The target is an SRPBCC family protein from Rhodospirillales. Its site is a largely nonpolar helical stretch and the loops beside it.

Target sequence: MTISVDIHRDKREVIAAAYDRVSGLMDDLPATLAHFPSLETLAPLGDERYHWKLSPLGPITHRVRIDFATAFKVERHKGHLSFEPVKGVGSAAIGGRILLQPLDGERTQLQMTIKGTVHVPLSFLLKPLAAPIVAREFNGLVDGFVANLQRAHL

Starting design, a 63-residue helical minibinder: MDEQLRKVVRKLLRLYRSGRNYNAFAALFSRFADIIENASDDSEETIEQLDDLIDDIDEVLDS

The two are predicted to dock like this:
């Protein structure tokens, strides 16, 4: 029996680096995605598709293991990176986008949306407890990703 | 039993959000999950297990 946990995280942050430098993150997806905390493996599947395997989330470690696949689309000249879930792969369906815009010659705005559904092998009676924890832990991964990107450009 | 379930959920969320003792939380959560997954038609035994769990959660919250 599994329960379904919806996740949704929006970020709007400033990176203290020029747009031309920050937009380079779109040129090497594996290097960029390695900034996600708790990423155990990232395996290329071809055609800009990647399989992700995460370390166990937070204190519910014996029951919450997340893996999923994403198909990426890069529109380099627009500063847009988007991704969609690859159906039928893993325990989660995750999609989103990253938008980069110059603020001035020394700063870049990053907007990021991630949303999806995580399936957890727990009784439905546990959902009121497990769902908010999984959501909070996932949001922490997204926040850590953005923080690591900011740090990488200092 | 519904009352006990709601108490466990509420108290474990409070412990989790406090951030004070992740190891204690993980052990208490695992115990809660085991009680729920092994629950049978014997609701009296399950209620006793939940009451004992509530007492142990309260000890951690009060520490």
């Amino acid at each position: 029996m599994t329960i379904s946990v919806d996740i949704h995280r929006d970020k709007r942050e400033v990176i203290a680096a020029a747009y031309d430098r920050v937009s380079g993150l779109m040129d090497d997806l594996p290097a960029t995605l390695a900034h996600f905390p708790s990423l155990e493996t990232l395996a290329p599947l071809g055609d800009e598709r990647y399989h992700w395997k995460l370390s166990p989330l937070g204190p519910i470690t014996h029951r919450v293991r997340i893996d999923f696949a994403t198909a990426f689309k890069v529109e380099r000249h627009k500063g847009h990176l988007s991704f969609e879930p690859v159906k039928g792969v893993g325990s989660a369906a995750i999609g989103g986008r990253i938008l980069l815009q110059p603020l001035d010659g020394e700063r870049t705005q990053l907007q990021m949306t991630i949303k999806g559904t995580v399936h957890v092998p727990l009784s439905f009676l546990l959902k009121p407890l497990a769902a908010p924890i999984v959501a909070r832990e996932f949001n922490g991964l997204v926040d850590g990703f953005v923080a690591n990107l900011q740090r990488a450009h200092l | 039993m519904d009352e006990q379930l709601r108490k466990v959920v509420r108290k474990l969320l409070r412990l989790y959000r406090s951030g004070r003792n992740y190891n204690a939380f993980a052990a208490l959560f695992s115990r809660f999950a085991d009680i729920i997954e092994n629950a049978s038609d014997d609701s009296e035994e399950t209620i006793e297990q939940l009451d004992d769990l509530i007492d142990d959660i309260d000890e951690v919250l009060d520490s």

On the target, the helical stretch runs from Leu125 to Glu137, and the loops carry Gly58 to Arg63 and Leu122. Below, residues numbered 58 or higher are the target's, and the rest are the binder's. All structures and binding outcomes are computed, with no measurements behind them. Each candidate is made from and compared with the best design so far, and is dropped unless stated otherwise.

Q: In the binder's second helix, Ala33 grazes target Leu126 and Glu37 grazes Leu122. Is Ala33Ser/Glu37Arg likely to hurt the interaction?

A: Yes, it likely does. Ser33 hydrogen-bonds to His62, while Arg37 finds no steady partner. Reversing the charge near target Arg63 may cost more than the bond gains.

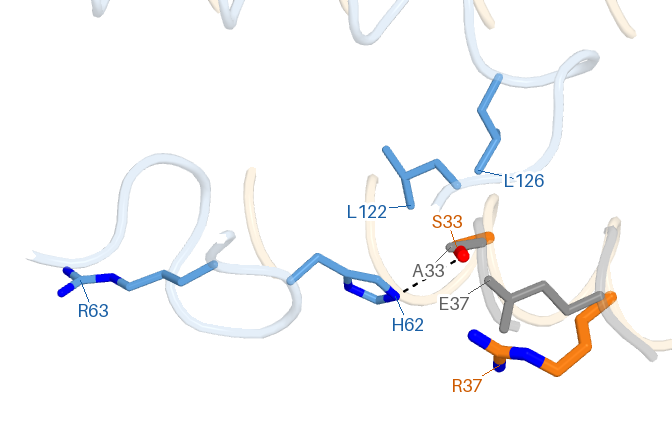
Ala33Ser/Glu37Arg near target His62, Arg63, Leu122 and Leu126, with old side chains gray, new ones orange and target residues blue. Dashes in these pictures mark polar contacts in a single prediction; the text counts only contacts that most of the models share.

Q: Phe29, in the same helix, rests on target Ile60, His62 and Leu129, and Glu37 brushes Leu122. What is the binding outcome of Phe29Trp/Glu37Gln?

A: A large predicted reduction. Trp29 reaches Pro59, His62, Leu122, Leu126 and Leu129, and Gln37 holds nothing steadily. The bigger ring touches more but may fit less well.

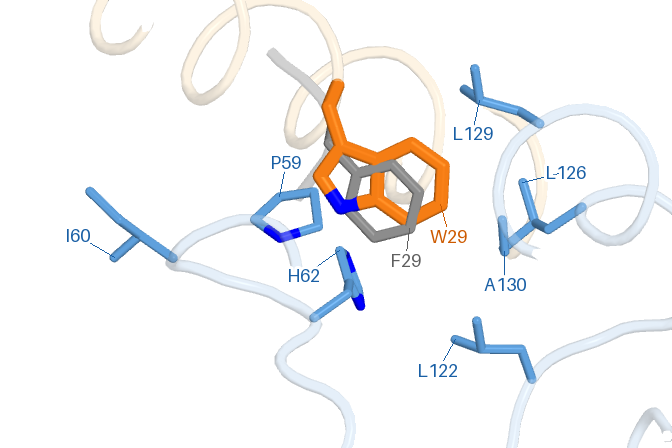
Phe29Trp among target Pro59, Ile60, His62, Leu126 and Leu129.

Q: Would Phe29Met/Glu37Trp, at those same two positions, disrupt binding?

A: Yes, severely in the model. Met29 meets Pro59, His62 and Leu129, and Trp37 has no lasting contact. A flexible chain may substitute poorly for a flat ring, though losing Glu37 could also matter.

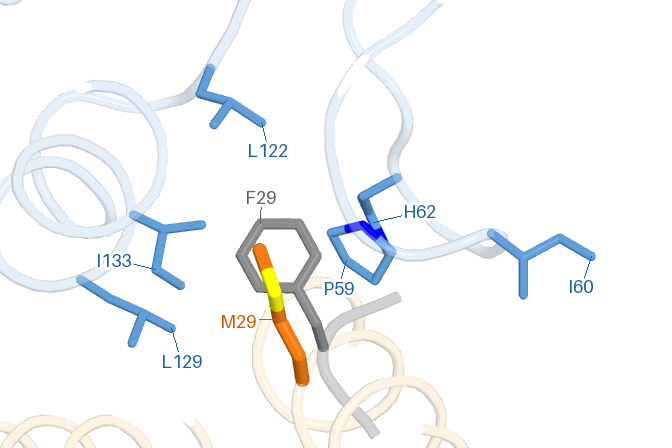
Phe29Met beside target Pro59, Ile60, His62 and Leu129.

Q: Arg17, in the first helix, skims target Pro132 and Arg136. Is Arg17Val, together with Phe29Gly at the Leu129 contact, likely to hurt?

A: Yes, it is predicted to hurt badly, and no reliable bound arrangement emerges. Glycine probably leaves a cavity and loosens the helix.

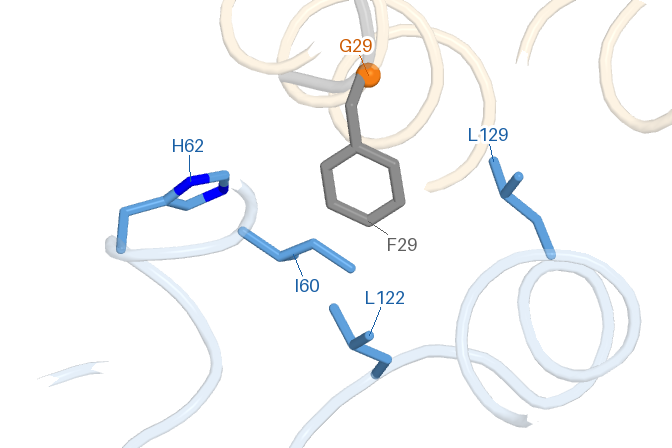
Phe29Gly, overlaid on the earlier pose, near target Ile60, His62 and Leu129.

Q: In the second helix, Phe25 lies on target Pro59 and Ile133, and Asp34 grazes Arg63. What is the outcome of Phe25Tyr/Asp34Thr?

A: A predicted improvement, making this the best design so far. The binder shifts, and Tyr25 sits against Pro132 and Ile133 while hydrogen-bonding to the Leu129 backbone. Thr34 only brushes His62. A ring with a polar tip plausibly suits this spot, but the two replacements cannot be credited separately.

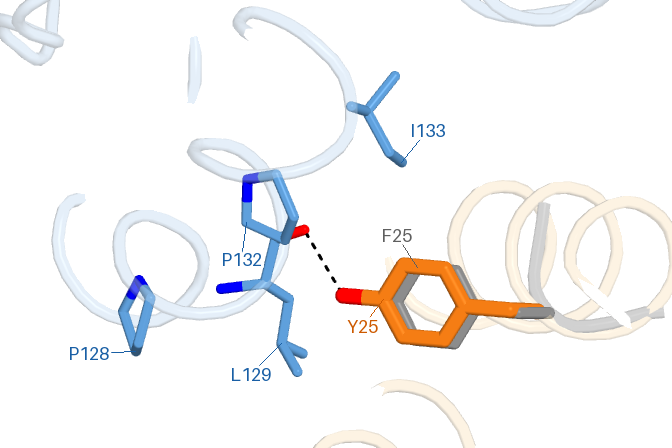
Phe25Tyr near target Leu129, Pro132 and Ile133, with the old binder overlaid on the new pose.

Q: First-helix Leu12 touches target Leu129, and second-helix Tyr22 touches Ile133 and Arg136. Would Leu12Phe/Tyr22Phe disrupt binding?

A: Yes, the predicted loss is large. Both keep their partners and Phe22 adds Pro132, so the contacts leave the loss unexplained.

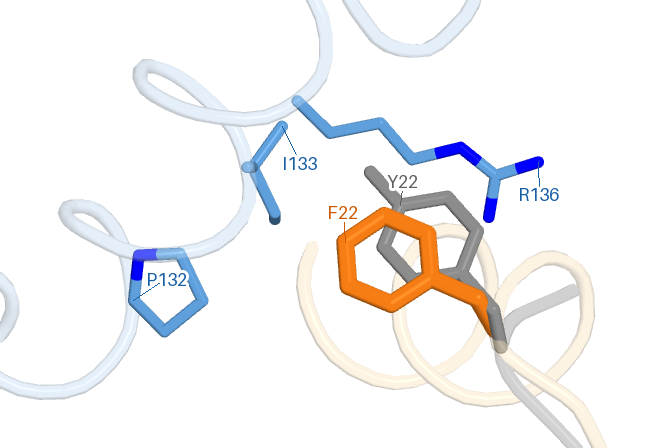
Tyr22Phe beside target Pro132, Ile133 and Arg136.

Q: Phe29 now nestles among target Leu126, Leu129, Ala130 and Ile133, and Leu12 shares Leu129. Is Leu12Val/Phe29Tyr likely to hurt?

A: Yes, greatly, with the prediction settling on no dependable pose. The tyrosine hydroxyl may be buried without a partner, and valine may fall short of Leu129.

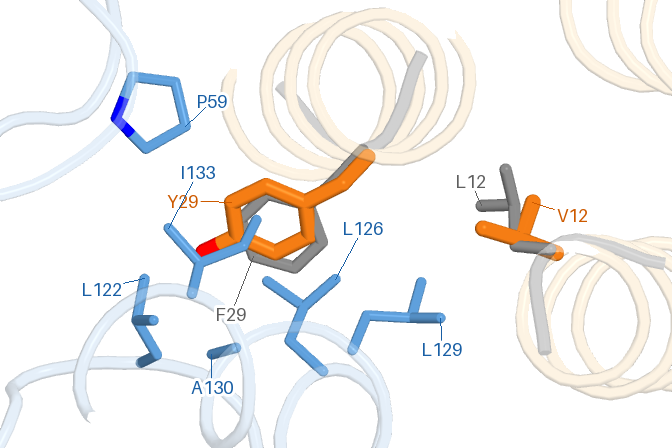
Leu12Val/Phe29Tyr near target Leu126, Leu129, Ala130 and Ile133.

Q: First-helix Leu13 leans on target Leu129, and second-helix Ala26 skims Pro59 and Ile133. What is the outcome of Leu13Ile/Ala26Gln?

A: A steep reduction in computed binding. Ile13 adds Pro132 and Gln26 meets Pro59, but the binder moves and Leu5 leaves target Leu125. Position 26 may have little room.

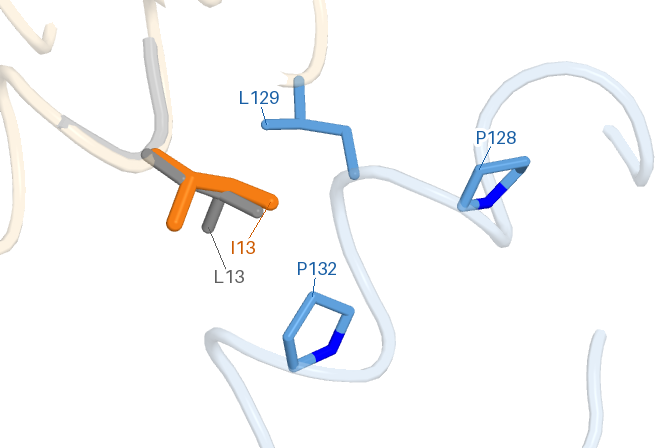
Leu13Ile near target Pro128, Leu129 and Pro132, with the old binder overlaid on the new pose.

Q: Phe29 occupies its nonpolar patch, and Ile36, two turns along, covers target Leu125. Would Phe29Glu/Ile36Phe disrupt binding?

A: Yes, the model indicates heavy disruption and cannot place the binder with confidence. Burying a charge among leucines is a likely cause.

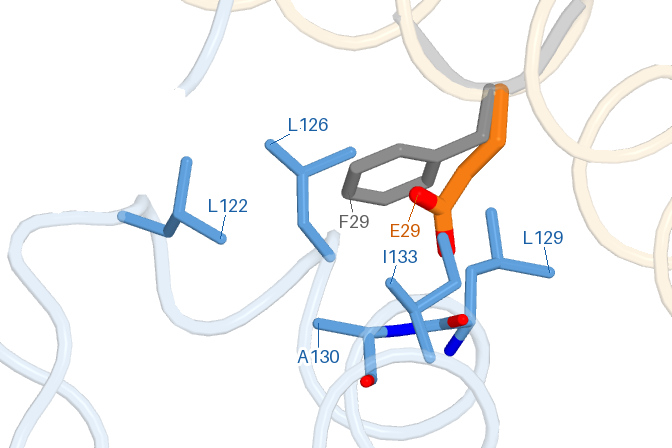
Phe29Glu, overlaid on the earlier pose, near target Leu126, Leu129, Ala130 and Ile133.

Q: Tyr22 contacts target Ile133 and Arg136, and second-helix Phe32 contacts Leu126 and Leu129. Is Tyr22Phe/Phe32Tyr likely to hurt?

A: Yes, it likely does. Both rings keep their partners, though Leu5 loses target Leu125. A hydroxyl may be unwelcome beside the leucines. Tyr22Phe fared worse when paired with Leu12Phe, hinting that position 12 dislikes extra bulk.

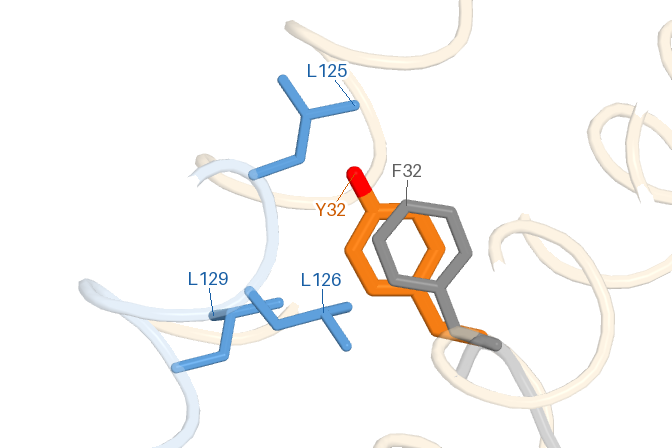
Phe32Tyr beside target Leu125, Leu126 and Leu129.

Q: First-helix Val9 touches target Leu125, while third-helix Glu48 has no steady target contact. What is the outcome of Val9Thr/Glu48Arg?

A: A computed improvement, and this becomes the best design so far. Thr9 lies on Pro128 and Leu129, and Leu13 gains Pro132 and Ile133, although Tyr22 loses its contacts. The first helix may seat better. Arg48 stays off the target but could act through overall charge or the fold.

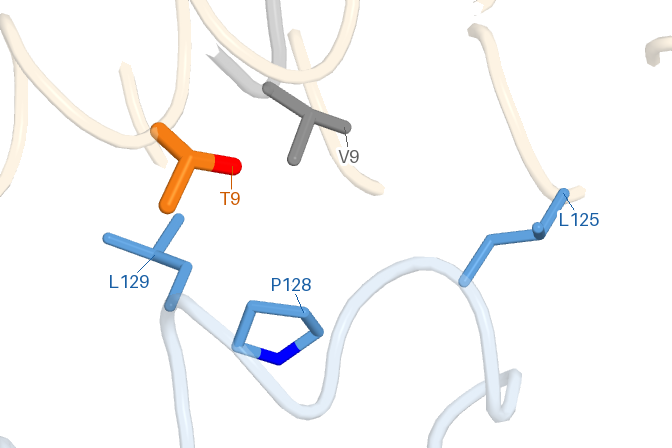
Val9Thr near target Leu125, Pro128 and Leu129.

Q: Ala26 now rests on target Pro59, and Ala33 on His62. Would Ala26Trp/Ala33Asn disrupt binding?

A: Yes, predicted binding falls sharply. Trp26 covers Gly58 and Pro59, and Asn33 hydrogen-bonds to His62 and touches Leu126. Despite these additions, larger side chains probably crowd the loop.

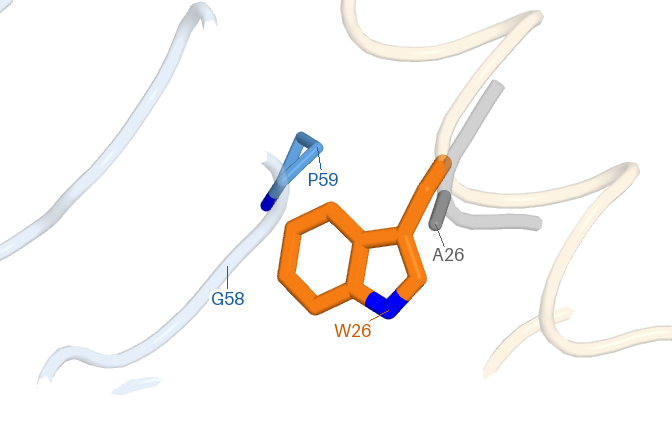
Ala26Trp beside target Gly58 and Pro59.

Q: Leu13 spans target Leu129, Pro132 and Ile133, and second-helix Ser30 hydrogen-bonds to Thr61. Is Leu13Lys/Ser30Gly likely to hurt?

A: No, the interaction probably stays about the same, and the best design so far stands. Lys13 only grazes Pro128 and Leu129, and Gly30 grazes Thr61 and His62. The binder shifts and Tyr22 regains Ile133 and Arg136, perhaps compensating.

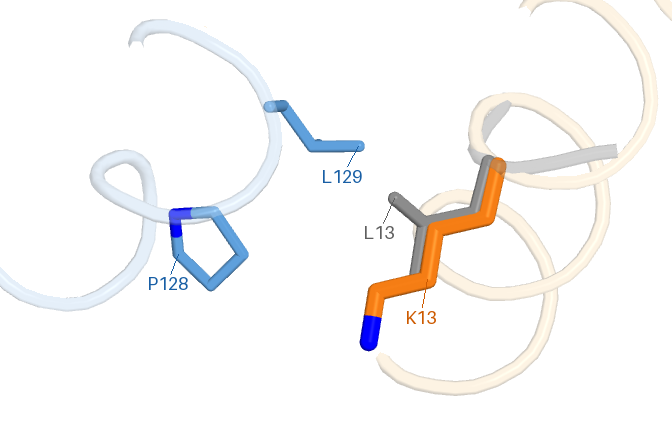
Leu13Lys near target Pro128 and Leu129, with the old binder overlaid on the new pose.

Q: Starting again from Leu13 and Ser30 with those same contacts, what is the outcome of Leu13Met/Ser30Leu?

A: A large modelled reduction. The pose changes, Met13 keeps only Leu129, and Leu30 meets Pro59 instead of Thr61. Since the glycine candidate also lacks the hydrogen bond, bulk at position 30 is the likelier problem.

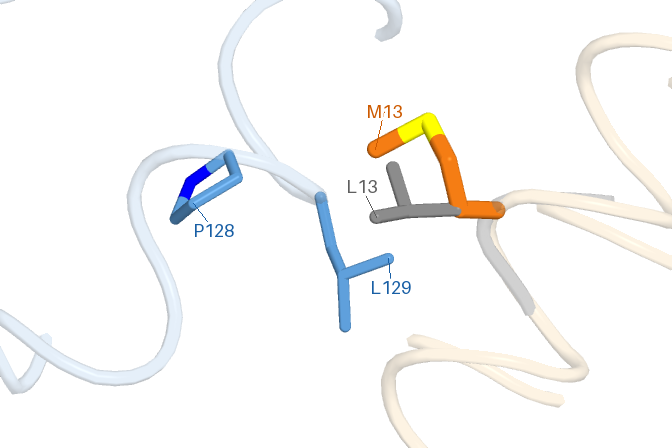
Leu13Met near target Pro128 and Leu129, with the old binder overlaid on the new pose.

Q: Ser30 bonds to target Thr61, and Phe32 covers Leu126 and Leu129. Would Ser30Val/Phe32Leu disrupt binding?

A: Yes, strongly, by the prediction. Val30 touches Pro59, Leu32 keeps only Leu126, and Thr9 and Leu13 both lose contacts. Valine may crowd the loop, while leucine seems too small to bridge both target leucines.

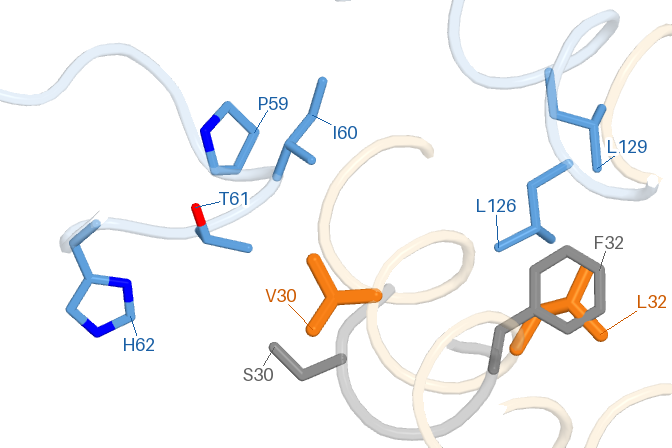
Ser30Val/Phe32Leu near target Pro59, Thr61, Leu126 and Leu129.

Q: First-helix Leu5 brushes target Leu125, and Ser30 bonds to Thr61. Is Leu5Phe/Ser30Glu likely to hurt?

A: Yes, it is expected to hurt a great deal. Phe5 gains Leu125 and Leu126, and Glu37 forms a salt bridge with target Arg63. However, Glu30 only skims Pro59 and Arg63, and the shifted binder loses its hold on Pro128 and Pro132. Size at position 30 is again a suspect.

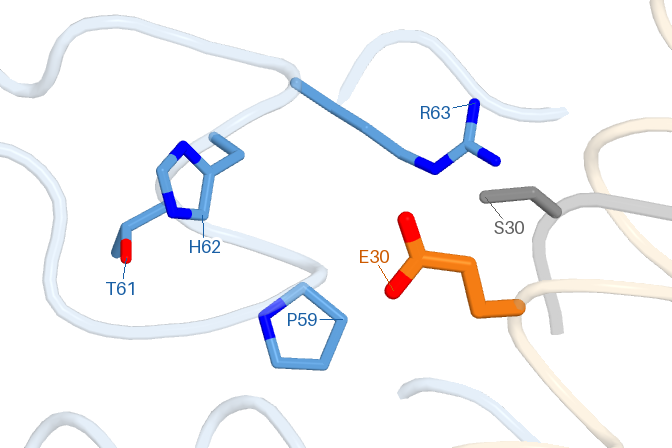
Ser30Glu near target Pro59, Thr61, His62 and Arg63.

Q: First-helix Tyr16 lies against target Ile133 and Arg136 and hydrogen-bonds to Glu137, while Arg17 grazes Pro132 and Arg136. What is the outcome of Tyr16Gln/Arg17Lys?

A: A predicted reduction. In a shifted pose, Gln16 touches only Pro132 and Lys17 holds nothing steadily. Glutamine probably cannot match tyrosine's combination of broad surface and reach.

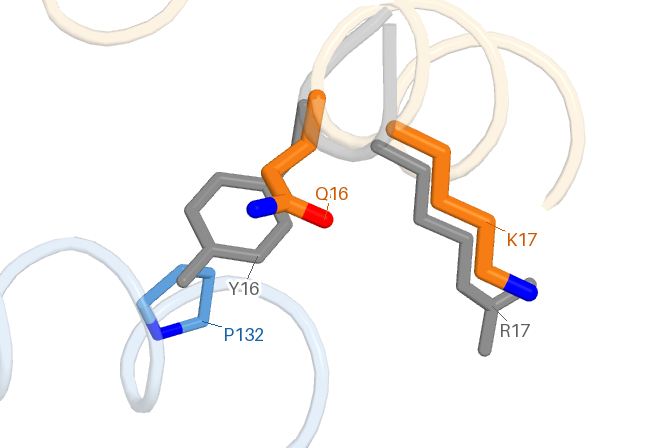
Tyr16Gln/Arg17Lys near target Pro132, with the old binder overlaid on the new pose.

The best design overall carries Val9Thr/Phe25Tyr/Asp34Thr/Glu48Arg. It is predicted to bind far better than the start, through a confidently modelled interface.

Final sequence: MDEQLRKVTRKLLRLYRSGRNYNAYAALFSRFATIIENASDDSEETIRQLDDLIDDIDEVLDS

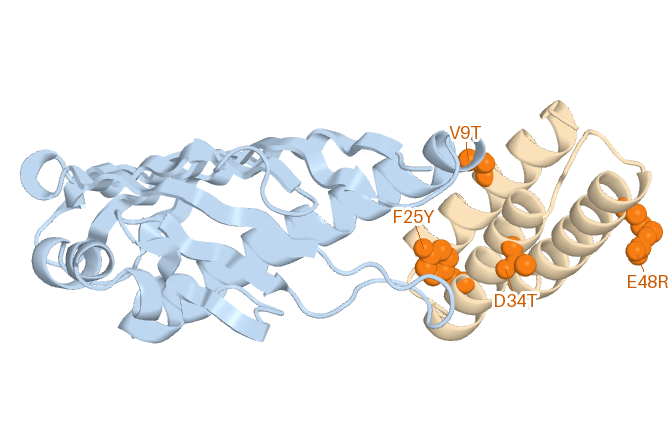
The final complex, with the target pale blue, the binder pale orange and side chains that differ from the start as orange spheres.

The predictions favor a binder that surrounds target Leu129 with well-fitted, mostly nonpolar side chains. Phe29 is central, and every candidate replacing it fares far worse. Leu12, Phe32 and Ile36 cover the target's leucines, supported by Thr9 and by Leu13, which appears more negotiable. Toward Ile133, tyrosines are favored at positions 16 and 25. Tyr16 bonds to target Glu137, whereas Tyr25's backbone bond does not persist in the final model.

Facing the target's Pro59 to His62 loop, the predictions favor small residues: Ala26, Ser30 and Ala33, with Glu37 nearby hydrogen-bonding to His62. They disfavor bulk against that loop, polar groups at positions 29 and 32, and extra contacts gained at the expense of fit. Because replacements always come in pairs, each single-position preference remains an inference.